# A minibinder against a Prevotella methyltransferase domain

The target was the release factor glutamine methyltransferase N-terminal domain-containing protein from Prevotella sp., possibly just one domain of it: MKYETLWHRLTGIYDTDEAKAIVRWMLDVRFGLSLTDIVCGKIDEMSETEQSELEAMMQRLEKAEPVQYVVGIAEFCGRTFHVEPGVLIPRPETGELCRWIVESIAVGTGAGV

The starting design was a 70-residue minibinder with three helices: GRRSRRRRYRRILRKAVTLILKALGPSPEVQERAVRLAERQFESIDSETHLINFLQYVLVGLLEALEARQ

The site on the target comprised strand residues F76 and F81, a loop containing L88 and P90, and a helix running through T94, L97, C98, W100, I101 and V102. Binder helix 3 lay across all three elements, while helices 1 and 2 met the target helix and I105 just beyond it.

Every structure and every statement about binding below comes from computational prediction, not from measurement. In each step a script made one substitution in the parent, meaning the best design so far, and the result was compared with that parent.

## Helix 3 at the target's loop and strands

The first step, F54S, was predicted to be strongly deleterious. In the parent, the ring of binder F54 rested against L88 in the target's loop. With serine there, the complex could no longer be modelled with confidence, so no new contacts could be described. Serine is small and polar, and it probably could not supply the nonpolar surface that had covered the leucine.

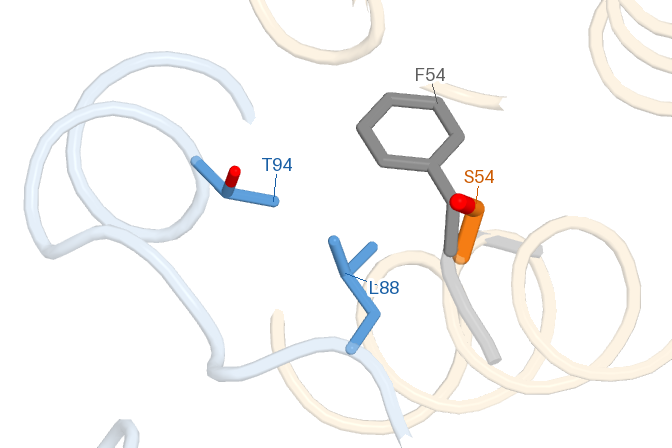
F54S is shown with target L88 and T94; in the close-ups, the old side chain is gray, the new one orange and the target's residues blue. Throughout, dashed lines are the polar contacts of just the one model drawn; the text goes by what most predictions agree on, which may be fewer bonds.

Y57L, one turn along helix 3, was predicted to weaken binding greatly. Binder Y57 had touched target F76, F81, L88 and P90 and formed a hydrogen bond with the backbone of L88, linking the strands to the loop. The leucine variant gave no reliable binding arrangement. Leucine is hydrophobic but has neither a flat ring nor a hydroxyl group, which suggested that nonpolar character alone was insufficient here.

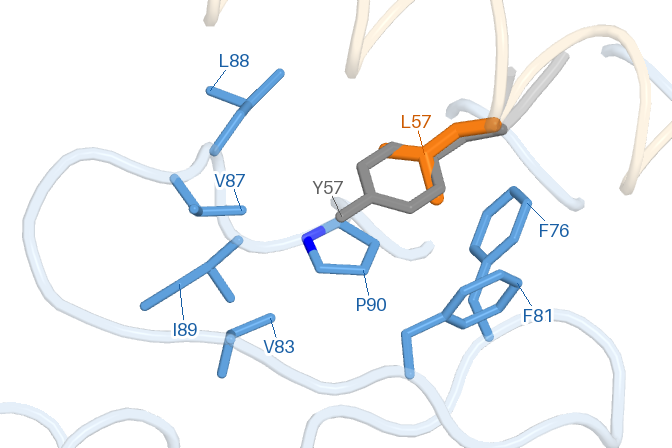
Y57L is shown among target F76, F81, L88 and P90.

Next door, Q56H was predicted to be beneficial. The binder's glutamine had made no consistent contact with the target, whereas histidine lay against target F81. An imidazole ring can pair with an aromatic neighbor while remaining polar enough for a partly exposed position, a plausible source of the gain. This design became the parent.

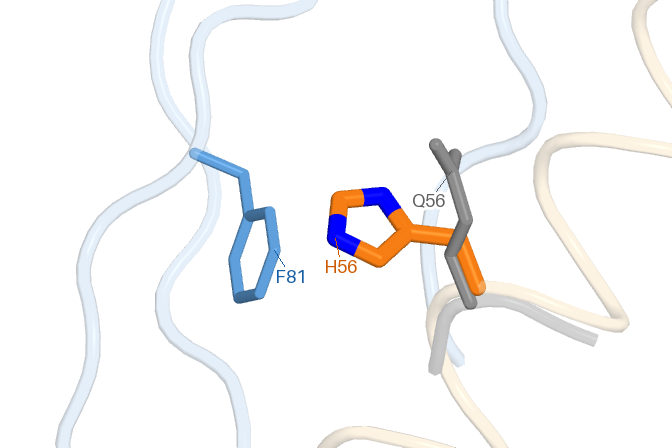
Q56H is shown beside target F81.

## Helices 2 and 3 around the target helix

A38F, in binder helix 2, was predicted to strengthen binding by a large margin. Alanine had only grazed target L97, but phenylalanine reached L97, C98 and I101, apparently filling a space over the hydrophobic face of the target helix. Other contacts adjusted too. Binder P26 met target I101, and binder Q41 exchanged its hydrogen bond to target R91 for one to the backbone of E93, also resting against that residue. F38 joined H56 in the new parent.

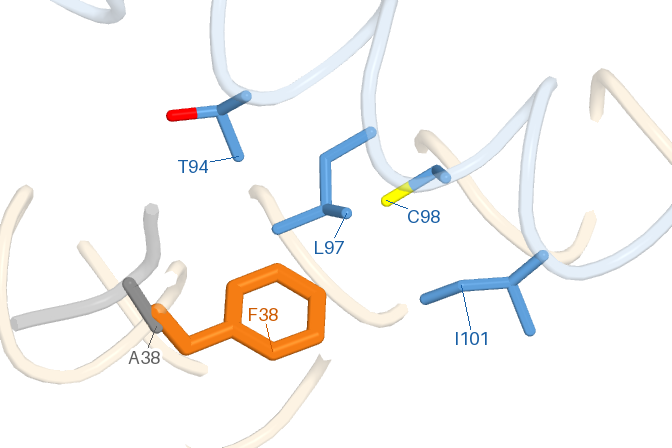
A38F is shown with target T94, L97, C98 and I101.

The helix 3 substitution V58A was predicted to be neutral. Valine and alanine alike made only glancing contact with target T94 and C98, so the shorter side chain probably had little to give up. The contact between binder P26 and target I101 disappeared without an evident cost. The parent kept V58.

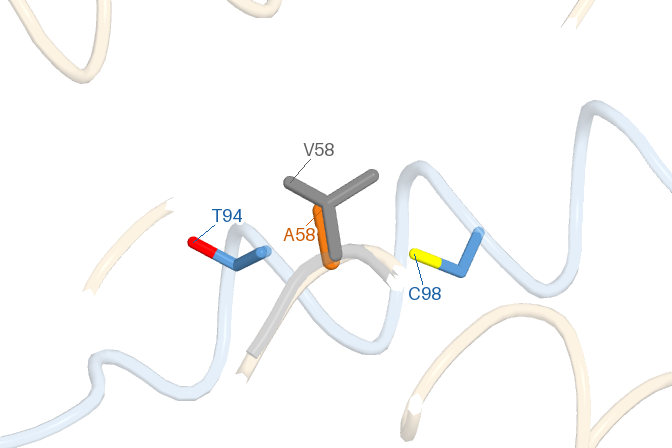
V58A is shown near target T94 and C98.

For L51F, the prediction was likewise no real change in binding. Neither leucine nor phenylalanine at this helix 3 position engaged the target consistently, although binder I45 lost a contact with target L88. Extra hydrophobic bulk seemed to offer nothing where it had no target surface to cover, and the substitution was not retained.

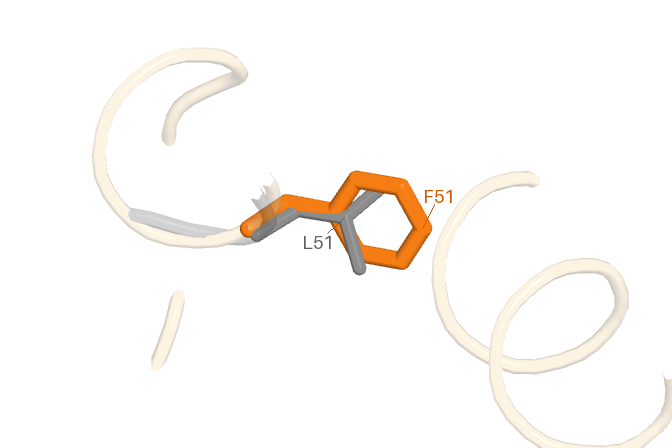
L51F is shown with no target residue close enough to be drawn.

F38Q was predicted to be very harmful. The binder's phenylalanine had covered target L97, C98 and I101. Glutamine kept only L97 of these and instead formed hydrogen bonds with target T94 and the backbone of E93. The binder also shifted: its L21 lost target I101, and its P26 lost both I101 and I105. Binder L24 gained I101 and L37 gained E93, but binder R40 came close to target R91, bringing like charges together. The new hydrogen bonds apparently could not repay the loss of hydrophobic burial, since polar groups must give up bonds with water to form them. F38 stayed.

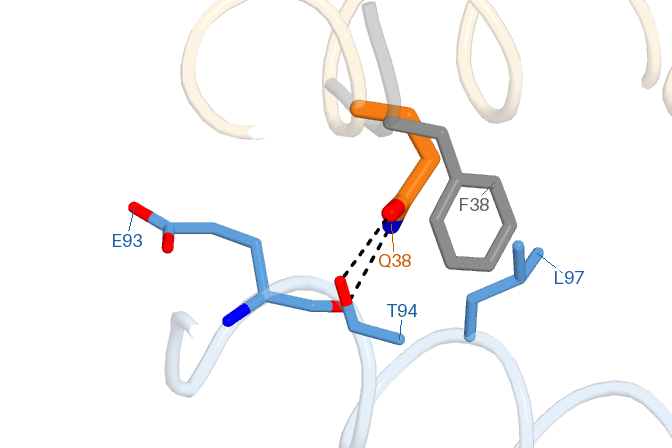
F38Q is shown with target E93, T94 and L97, with the old binder laid onto the new pose.

One turn earlier in helix 2, A34W was predicted to weaken binding. Binder A34 had sat against target I101, and tryptophan extended that contact to W100 and I105. However, binder P26 lost I101 and I105, and binder V30 lost W100. The large indole seemed to crowd its neighbors away from surfaces they already covered, so a wider reach for one residue did not make a better interface.

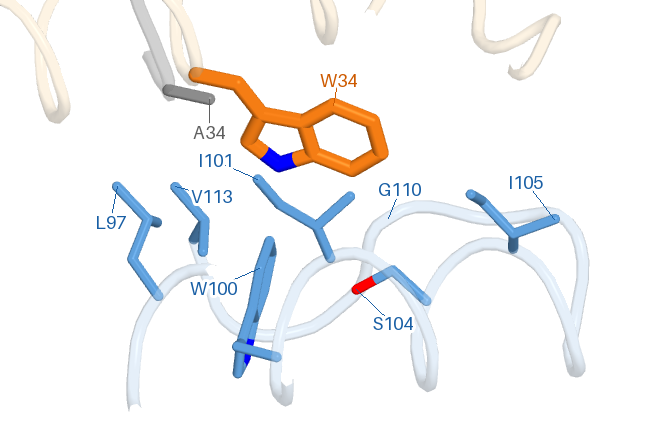
A34W is shown with target L97, W100, I101 and I105.

## The L88 loop and the I101 patch

H50K, in helix 3, was predicted to be helpful. The binder's histidine had touched target L88 and formed a hydrogen bond with the backbone of G86. Lysine kept the L88 contact and lost the hydrogen bond, so the contacts did not explain the improvement. Lysine can lay its hydrocarbon stem on a leucine while leaving its charge in water, but that was only a possible reason. K50 was carried forward with F38 and H56.

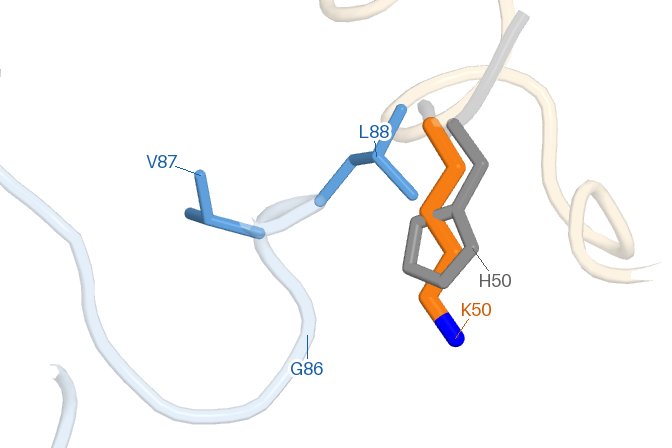
H50K is shown beside target G86, V87 and L88.

A34V was predicted to be deleterious. Valine touched target I101 just as the binder's alanine had, but binder P26 lost its own contact with I101. Farther away, binder E64 lost target R79, and binder R69 lost a hydrogen bond to the backbone of target I105. Valine is less suited to helices than alanine, which may have contributed. Taken with the tryptophan result, though, the simplest inference was that position 34 had little room to spare.

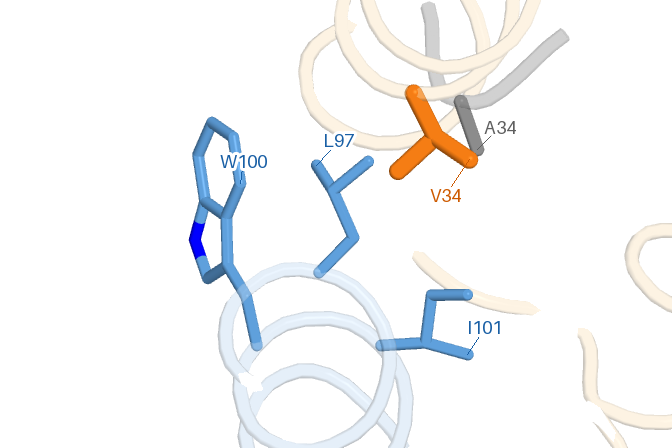
A34V is shown with target L97, W100 and I101.

With Y57H, binding was predicted to weaken sharply. The binder's tyrosine had still been nestled among target F76, F81, L88 and P90, with its hydrogen bond to the L88 backbone, whereas the histidine variant could not be placed confidently on the target. Histidine is aromatic and can form hydrogen bonds, but it is shorter and more polar. It probably could neither fill the same space nor reach the same backbone partner.

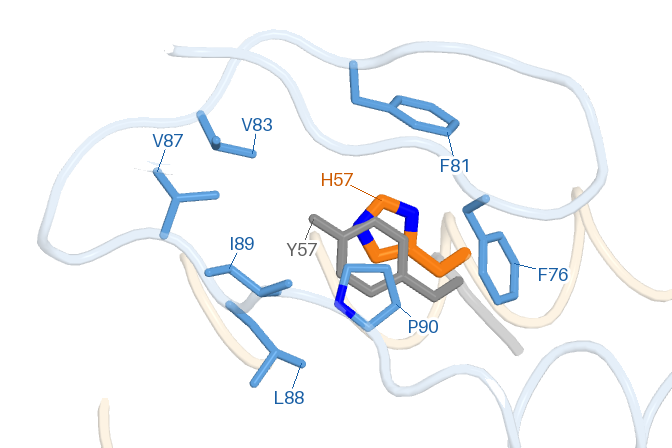
Y57H is shown among target F76, F81, L88 and P90.

## Along the target helix from T94 to I105

A65F, late in helix 3, was predicted to be harmless but brought no benefit. Binder A65 had touched target R99 and V102, and phenylalanine added C77 and C98. Meanwhile, binder V60 lost target F76 and binder P26 lost target I101. The position had room for a ring, but gains and losses may have cancelled. The parent kept alanine.

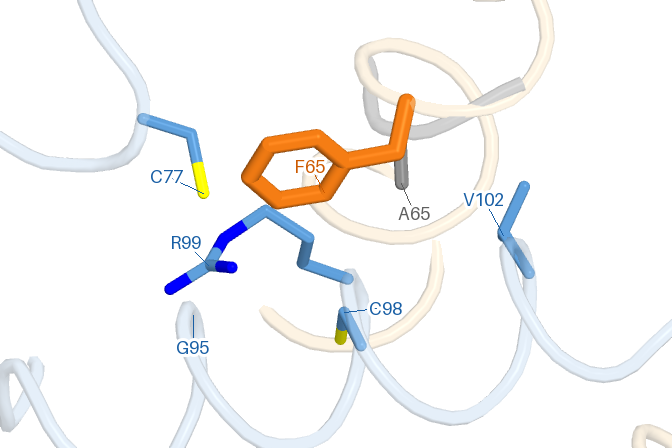
A65F is shown with target C77, C98, R99 and V102.

In helix 2, L37D was predicted to be harmful. Both the binder's leucine and the aspartate touched target L97, and the variant even gained a contact between binder K50 and target G86. The likely explanation lay in the chemistry of the contact. Two leucines shield each other from water, whereas a carboxylate beside leucine loses some hydration and receives no polar partner in return.

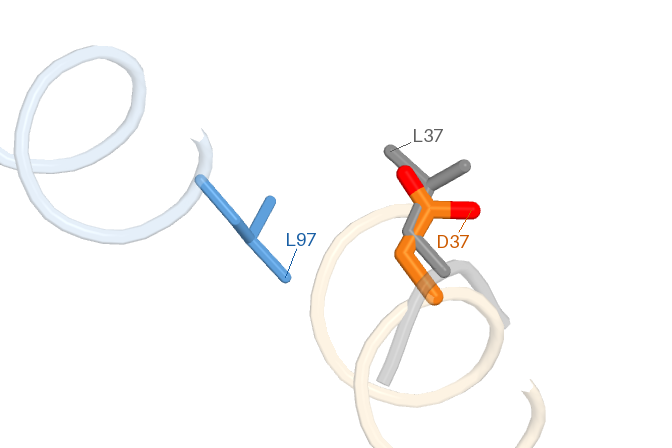
L37D is shown beside target L97.

Near the binder's C terminus, R69K was predicted to be neutral. Arginine had formed hydrogen bonds with the backbone of target V102 and I105 and had touched the side chains of V102 and V107. Lysine preserved all of this except the V107 contact, as was reasonable for another long, positively charged residue. The parent was unchanged.

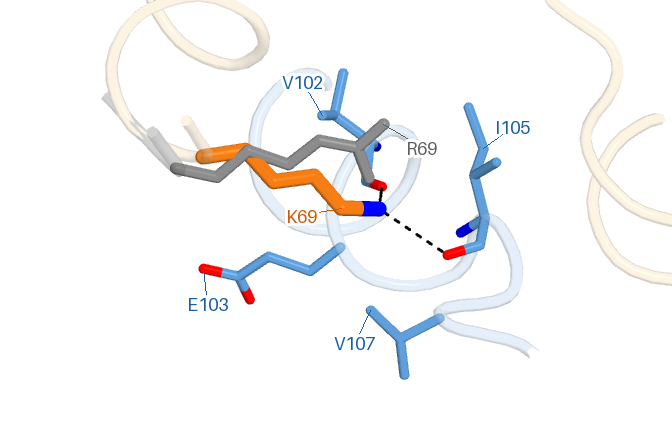
R69K is shown with target V102, I105 and V107.

Q41A, in helix 2, was predicted to be strongly deleterious. In this parent, binder Q41 rested against target T94 and formed a hydrogen bond with it. Alanine did neither and merely brushed R91. Losses appeared elsewhere too: binder P26 left target I101, binder V60 left target R79, and binder R69 lost its bond to the I105 backbone. Glutamine's length and amide group seemed well matched to this polar end of the target helix, although the step could not separate the value of its hydrogen bond from that of its packing.

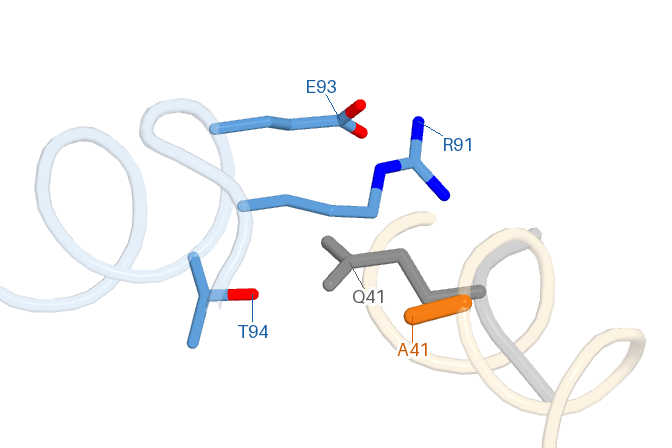
Q41A is shown with target R91, E93 and T94.

R69Q was predicted to leave binding essentially unchanged. Glutamine kept the arginine's contact with target V102 and the hydrogen bond to that residue's backbone, but gave up the bond to I105 and the contact with V107. The positive charge therefore appeared dispensable. The parent retained R69.

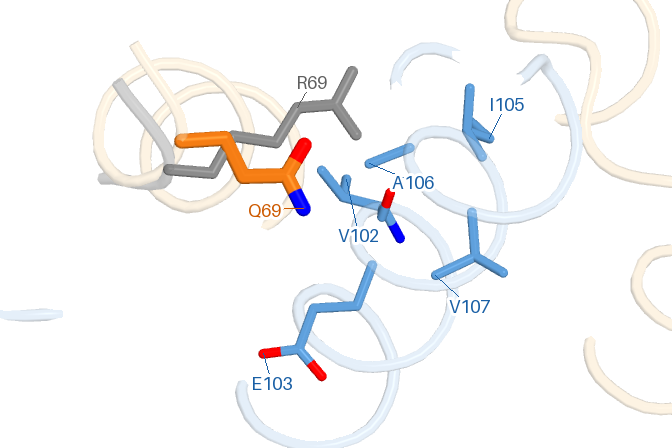
R69Q is shown with target V102, I105 and V107.

R69L was also predicted to be neutral. Leucine touched target V102 and A106, with none of the arginine's hydrogen bonds and no contact with V107, and binder L62 lost target I101. All the residues tried at position 69 shared the V102 contact, while the hydrogen bonds seemed to add little, perhaps because water competes well at an exposed helix end. Arginine again remained.

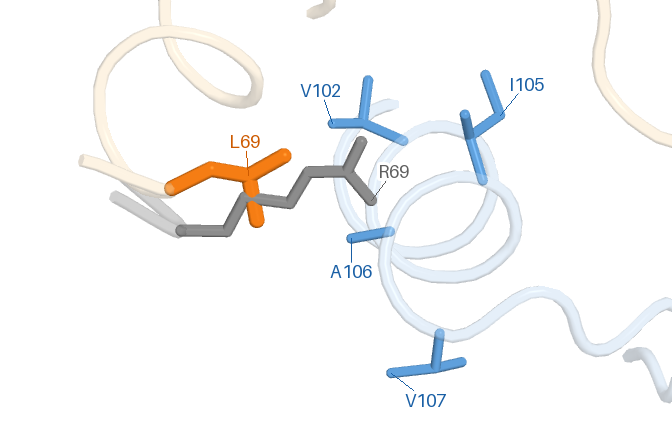
R69L is shown with target V102, I105, A106 and V107.

## Position 57 between loop and strands

Y57Q was predicted to weaken binding severely. In place of the binder tyrosine's contacts with target F76, F81, L88 and P90 and its bond to the L88 backbone, no dependable arrangement of the complex emerged. Glutamine offers hydrogen bonding but no broad nonpolar ring. Together with leucine and histidine, it suggested that the site needed tyrosine's combination of size, shape and polar tip, although none of these variants tested the hydroxyl alone.

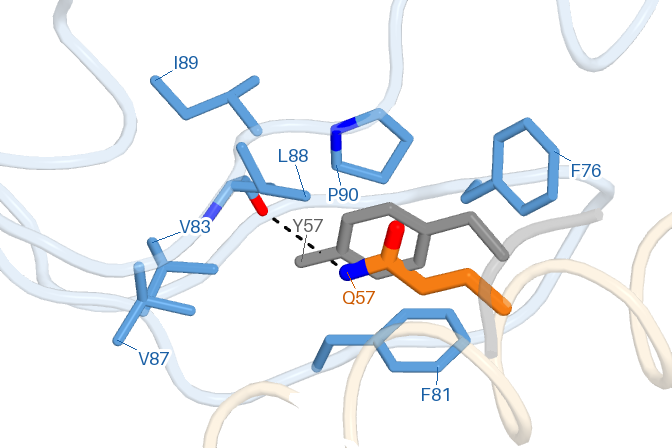
Y57Q is shown among target F76, F81, L88 and P90.

## The resulting interface

The best design overall carried A38F, H50K and Q56H: GRRSRRRRYRRILRKAVTLILKALGPSPEVQERAVRLFERQFESIDSETKLINFLHYVLVGLLEALEARQ

It was predicted to bind far better than the starting design, and its interface was modelled with confidence.

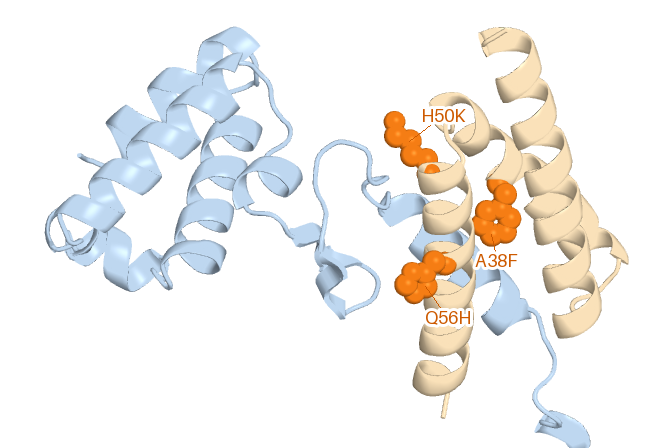
The whole final complex is shown with the target in pale blue, the binder in pale orange and the side chains that differ from the start as orange spheres.

At the target's loop and strands, the predictions favored tyrosine at binder position 57 to span F76, F81, L88 and P90, and phenylalanine at 54 to cover L88. Histidine at 56, against target F81, and lysine at 50, against L88, were helpful additions. Along the target helix, they favored a large hydrophobic ring at binder position 38 over L97, C98 and I101, a nonpolar leucine at 37, a small alanine at 34, and a glutamine at 41 able to reach T94. Binder positions 51, 58, 65 and 69 tolerated the alternatives tried without gaining from them.

The predictions argued against shrinking the side chains at 41, 54 or 57, enlarging the one at 34, or presenting polar or charged groups to the target's hydrophobic helix face from 37 or 38. Added bulk was favored where it covered open nonpolar surface without displacing the binder's existing contacts.